User: What chemical problem does this site pose for a nanobody? The target is a dihydrodipicolinate synthase family protein from Streptosporangiaceae, possibly a single domain of it.

Target sequence: MRQLAEVATIVAAAGATADWLYHLKGEMCALRVIKEGVISVPVMIPADPDRDPELFREALKRLEAVVERMSQ

Starting nanobody: EVKLVESGGGLVQPGGSLRLSCAASGFTSTPFYMGWYRQTPGKQRDLVADIFLDGSTNYGDSVKGRFTISRDNTKNTVYLQMNSLKPEDTAVYYCAAMSRSSGGPLYWGQGTQVTVSS

In silico complex, binder last:
Amino acid sequence: MRQLAEVATIVAAAGATADWLYHLKGEMCALRVIKEGVISVPVMIPADPDRDPELFREALKRLEAVVERMSQ
Amino acid sequence: EVKLVESGGGLVQPGGSLRLSCAASGFTSTPFYMGWYRQTPGKQRDLVADIFLDGSTNYGDSVKGRFTISRDNTKNTVYLQMNSLKPEDTAVYYCAAMSRSSGGPLYWGQGTQVTVSS
Repeated sequence: MRQLAEVATIVAAAGATADWLYHLKGEMCALRVIKEGVISVPVMIPADPDRDPELFREALKRLEAVVERMSQ
Repeated sequence: EVKLVESGGGLVQPGGSLRLSCAASGFTSTPFYMGWYRQTPGKQRDLVADIFLDGSTNYGDSVKGRFTISRDNTKNTVYLQMNSLKPEDTAVYYCAAMSRSSGGPLYWGQGTQVTVSS
């Protein structure tokens, strides 16, 4: 719940929207970011950040890099 | 070393067809994600089509119904069948792949030019 809020905050701060494409049996989700009609590469986000917090932090870093690239 | 090699680009008339191929090598297992992106000068790369290891696919709105992505996991190769080509499909087409569902780097090919012009 709160972990999804972090994803939403990052995407919204970049002026973009999130589109959740794919759920890999409750382990990983695939997210694409859409800004001004452009669709990003997928970012894989752990479904349960508490199960592997380090992987979740890595996923957030990748998401930030994706949205930063889209804002340029 | 991971390597993605695109082929099949070229010049085609409007309404024509092309088939792009992307061969992936250097992955220790079948890539979890493979996809095609395209780019015109001054713009960012945009999704054309992608395919996940379980067969799930996604398409950009402007290509739905005209393009079909498929993969051959025995060759680590992804294909893009492009039909009913339009001048606005003119771009450099890039192959992308991601090794693991846990995430990690996305690898890119060098690109292949597709030009649709009468």

Expert: The binder has to cover greasy side chains spread over strands, loops and helices, while accommodating the polar backbone and arginines among them. The target presents L21, A30 and M44 on strands, I39, V41 and P42 on a loop, and L55, R62 and R69 on helical surface.

Every structure and binding effect discussed here is computed, and none is measured. Numbering runs sequentially along each chain, without an antibody scheme. Each variant is built on the best design so far, the template.

User: Assess whether G103K, in the binder's CDR3, damages binding.

Expert: It does; predicted binding suffers, and the template stays. The glycine only grazes target M44 and R62, and with lysine the complex has no reliable placement. A long cation may be unwelcome near an arginine, though that is an inference.

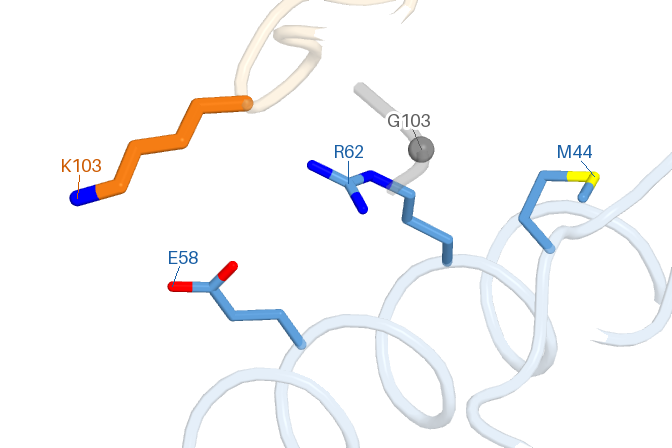
G103K overlaid on the template's pose near target M44, E58 and R62, with the old residue gray, the new one orange and the target's residues blue. These views use one predicted model apiece and draw its polar contacts as dashes; a bond that most other predictions lack is treated as absent in the text.

User: Is F32Y, in CDR1, an upgrade?

Expert: Yes, a predicted upgrade, and it becomes the template. Phenylalanine rests against target Y22 and M44, while tyrosine keeps only M44. Elsewhere, binder L47 gains a backbone-to-backbone hydrogen bond with target I39, and binder D54 stops leaning on target Y22. The added hydroxyl has no evident partner, so the benefit may come from a small shift in how the nanobody sits.

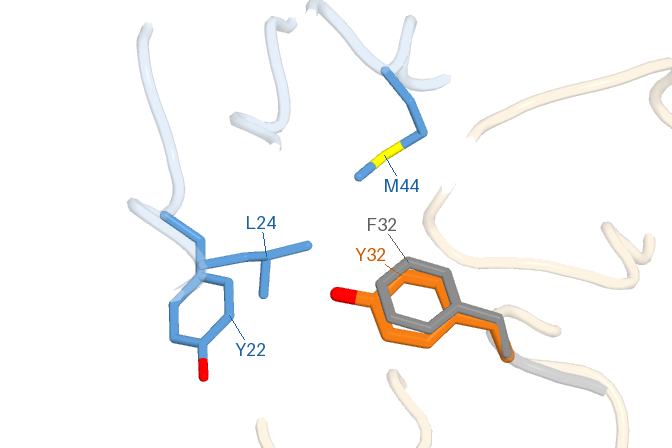
F32Y with target Y22, L24 and M44.

User: Sort Y32H into one of three bins: stronger binder, weaker binder or no change.

Expert: A much weaker binder, by prediction. Tyrosine lies against target M44, whereas the histidine variant cannot be placed with confidence. A smaller, more polar ring probably covers methionine less well.

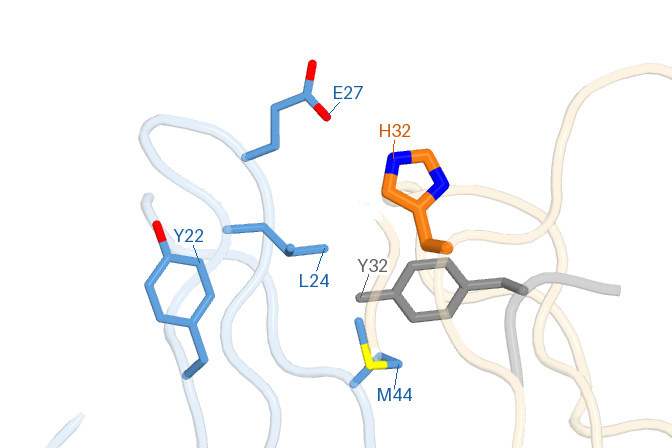
Y32H with target Y22, L24, E27 and M44.

User: Claim: the CDR3 variant M98D and the template bind about equally. True or false?

Expert: False; the variant is predicted to bind far worse. Binder M98 makes a nonpolar contact with target M44, and aspartate leaves the docking uncertain. Burying a carboxylate against methionine would cost it its water without supplying a partner, which is a likely explanation.

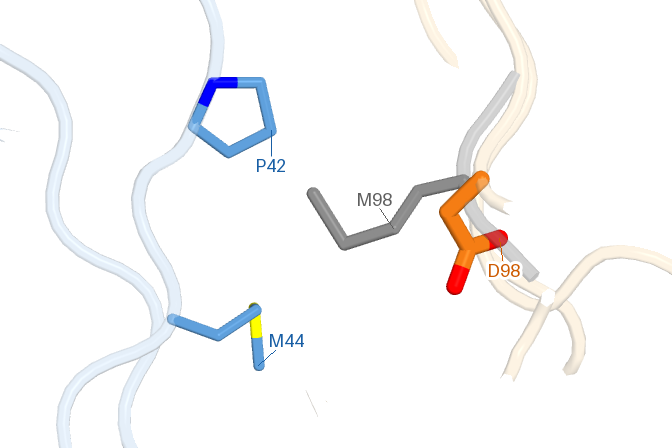
M98D overlaid on the template's pose, with target P42 and M44.

User: Would S102M, also in CDR3, disrupt binding?

Expert: Yes, modelled binding is severely disrupted. Serine sits against L55 on a target helix, and no dependable arrangement emerges with methionine. A greasy side chain suits leucine in principle, but this one may be too long for the space.

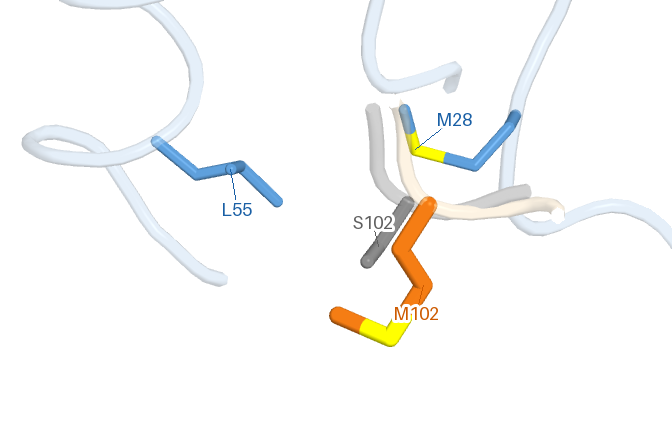
S102M with target M28 and L55.

User: Assess whether S102G damages binding.

Expert: It does; computed binding suffers badly. Glycine removes the side chain that meets target L55, and the binding mode becomes unclear. Excess bulk therefore cannot be the only issue at this position. Serine may also help the loop hold its shape.

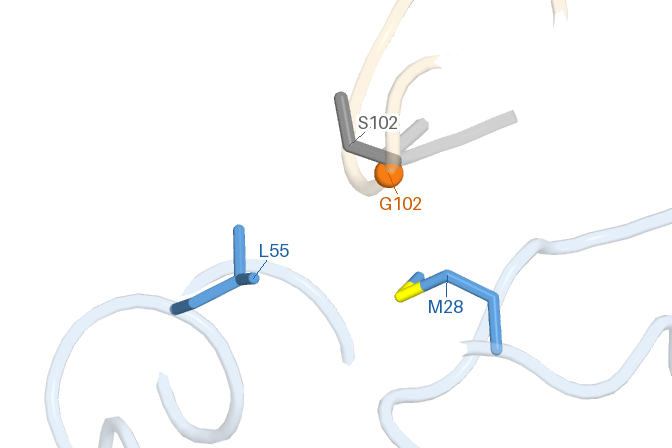
S102G with target M28 and L55.

User: Is D50Q, in CDR2, an upgrade?

Expert: No, a large predicted downgrade. Binder D50 has no lasting contact with the target, and the glutamine variant yields no trustworthy complex, so the contacts do not explain the loss.

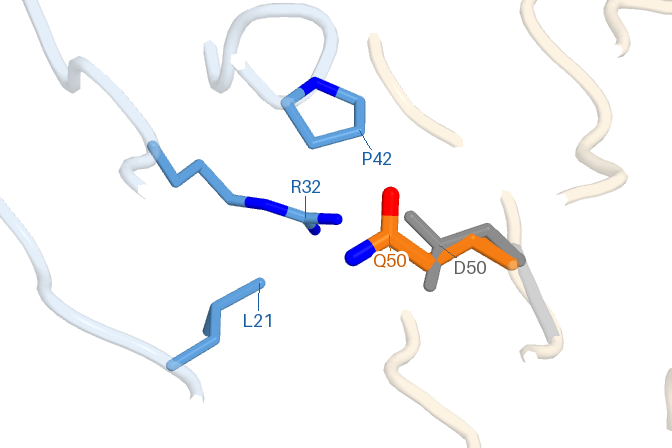
D50Q overlaid on the template's pose, with target L21, R32 and P42.

User: Where does F52I, in CDR2, belong: stronger, weaker or unchanged?

Expert: Far weaker in the prediction. The phenyl ring covers target L21 and A30 on the strands, while isoleucine gives no settled placement. It is also hydrophobic, but its short, branched shape probably cannot replace a broad, flat face.

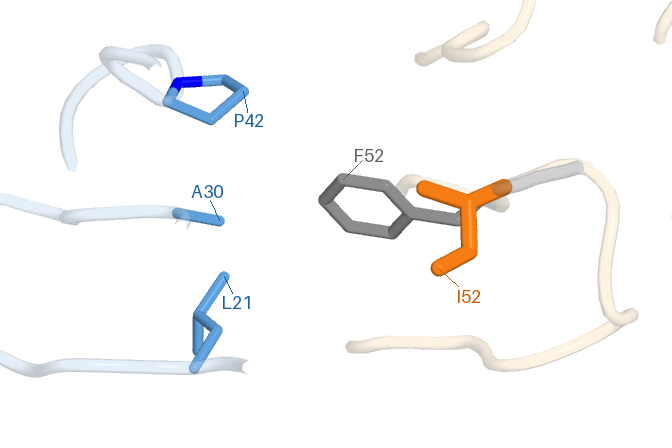
F52I overlaid on the template's pose, with target L21, A30 and P42.

User: True or false: S102I binds about as well as the template.

Expert: False; it is expected to bind far worse. Serine's contact with target L55 gives way to a complex too uncertain to interpret. Branching next to the backbone may crowd or strain CDR3. The template still carries only F32Y.

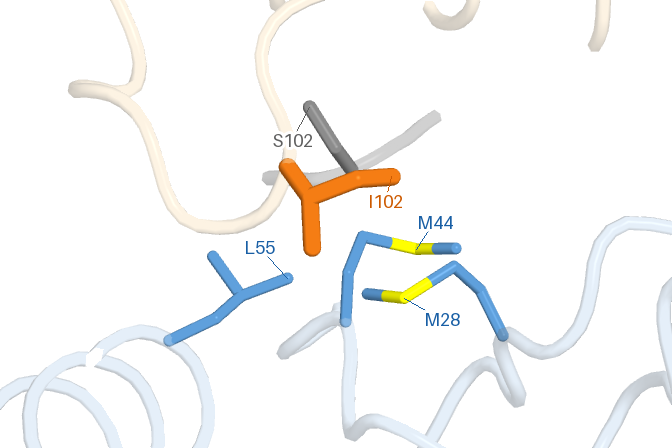
S102I overlaid on the template's pose, with target M28, M44 and L55.

User: Would L106Y, in CDR3, disrupt binding?

Expert: No, it greatly enhances predicted binding, and joins F32Y in the template. Leucine touches target V41. Tyrosine keeps that contact, extends over target P42 and hydrogen-bonds to its backbone. This loop offers nonpolar side chains beside backbone carbonyls, so a ring tipped with a hydroxyl plausibly satisfies both. Binder Y37 also gains contact with target S40, while binder Q44 loses its hydrogen bond to the backbone of target M70.

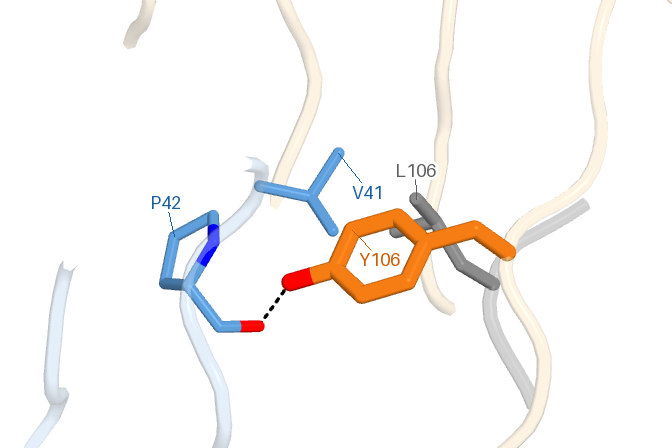
L106Y with target V41 and P42.

User: Assess whether G104Q, in CDR3, damages binding.

Expert: It does; predicted binding falls sharply. Glycine just brushes target R62, and the glutamine variant has no convincing docked position. The loop may need glycine's compactness or its unusual backbone angles here.

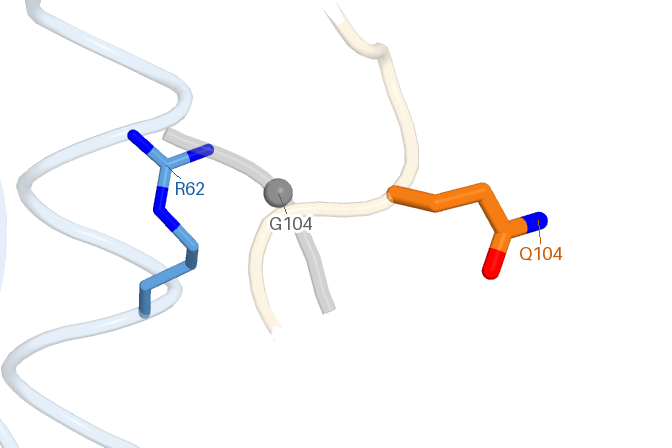
G104Q with target R62.

User: Is the reversion Y32F an upgrade on this template?

Expert: No, more of a sidegrade in the prediction, so tyrosine stays. In this template, binder Y32 hydrogen-bonds to target H23 and touches M44. Phenylalanine gives up the bond but meets target Y22 as well as M44, and binder D54 regains contact and a hydrogen bond with target Y22. These exchanges seem to cancel, suggesting that tyrosine's earlier advantage depends on the rest of the binder.

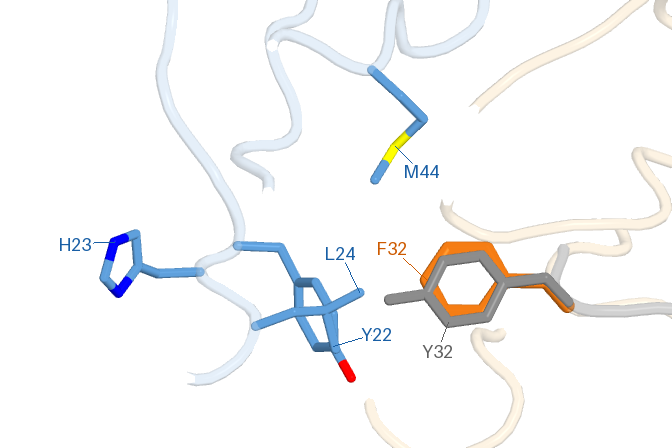
Y32F with target Y22, H23, L24 and M44.

User: Sort S102L: stronger binder, weaker binder or no change?

Expert: A far weaker binder, as modelled. Serine now skims target M28, M44, L55 and R62, whereas leucine settles against M28. Binder Y32 also picks up target L24, and binder F52 picks up target Y22. New contacts need not mean a better fit, and these may reflect a nanobody nudged out of position.

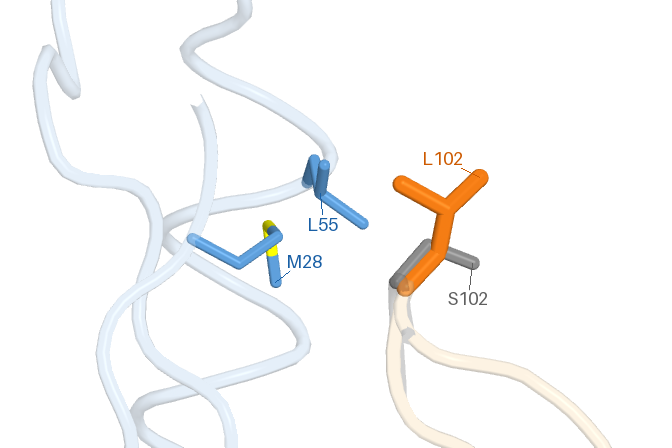
S102L with target M28 and L55.

User: Claim: D50L and the template bind about equally. True or false?

Expert: False; its computed binding is far worse. Aspartate makes only glancing contact with target P42, and the leucine variant's position is unresolved. The contacts again offer little explanation. Since both polar and greasy replacements fare badly, aspartate may support the binder's own structure.

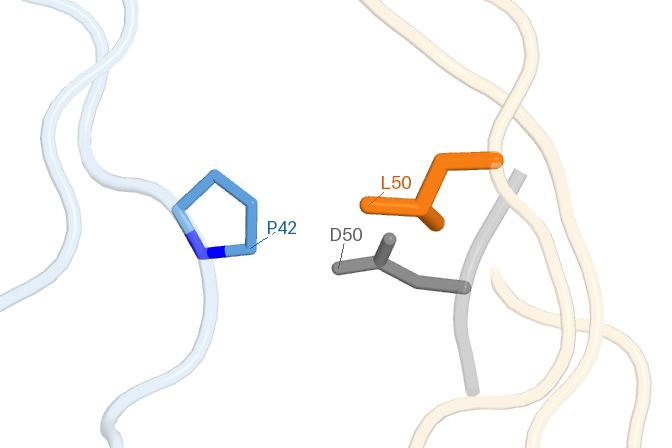
D50L with target P42.

User: Would Y32W disrupt binding?

Expert: Yes, predicted binding is weaker. Tryptophan lies against target L24, giving up tyrosine's contact with target M44 and its hydrogen bond to H23. Binder Q44 also switches its hydrogen bond from the backbone of target R69 to that of M70. The double ring appears too large to sit where tyrosine and phenylalanine do.

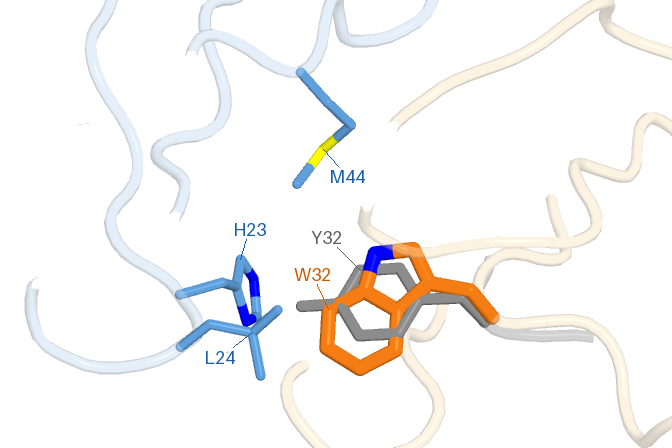
Y32W with target H23, L24 and M44.

User: Assess whether G103S, in CDR3, damages binding.

Expert: It does; modelled binding suffers heavily. Glycine lightly touches target M44 and R62, while serine hydrogen-bonds through its own backbone to R62. Binder Y32 gains contact with target L24, but binder L47 loses its backbone pairing with target I39. With lysine also unfavorable, a side chain here may reshape the loop at a cost the new bond cannot repay.

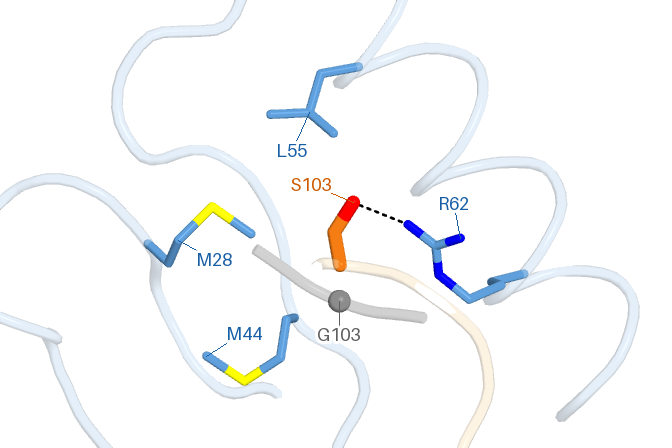
G103S with target M28, M44, L55 and R62.

User: Is F52L, in CDR2, an upgrade?

Expert: No, a steep downgrade in predicted binding. Phenylalanine spans target L21, H23, A30 and P42 in this template, and leucine trades that patch for target Y22. Together with the isoleucine result, this suggests that the ring's shape and reach matter beyond its hydrophobicity.

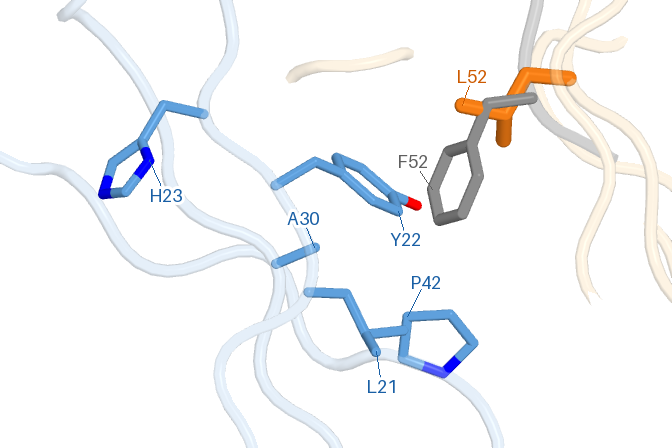
F52L with target L21, Y22, H23, A30 and P42.

User: Which design comes out best overall?

Expert: The one carrying F32Y and L106Y. It is predicted to bind far better than the starting nanobody, with moderate confidence in the modelled interface.

Final sequence: EVKLVESGGGLVQPGGSLRLSCAASGFTSTPYYMGWYRQTPGKQRDLVADIFLDGSTNYGDSVKGRFTISRDNTKNTVYLQMNSLKPEDTAVYYCAAMSRSSGGPYYWGQGTQVTVSS

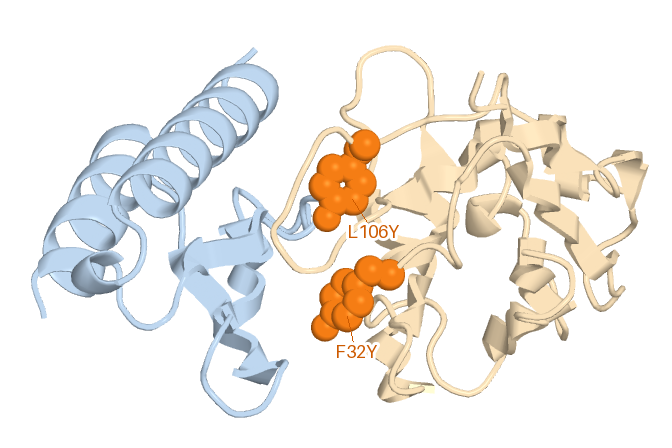
The whole final complex, with the target pale blue, the binder pale orange and the substituted side chains Y32 and Y106 as orange spheres.

User: What does this target want from a binder?

Expert: The predictions favor aromatic cover for its nonpolar patches and hydrogen bonds to its backbone. Tyrosine at binder position 106 supplies both at target V41 and P42, and gives the largest gain. Binder position 52 favors phenylalanine over the strands. Against target M44, the preference is for methionine at binder position 98 and tyrosine or phenylalanine at 32.

The framework also carries part of the modelled interface, although no substitution tests it. Binder Y37 and W108 meet target V41, binder D46 and L47 hydrogen-bond to the backbone of target I39, and binder Q44 reaches the backbone of target R69 and Q72.

The predictions also favor keeping the binder's D50 and its compact CDR3 stretch of S102, G103 and G104, despite their light contacts. They argue against adding bulk to that stretch, and against glycine at 102, aspartate at 98, branched aliphatic side chains at 52, and histidine or tryptophan at 32.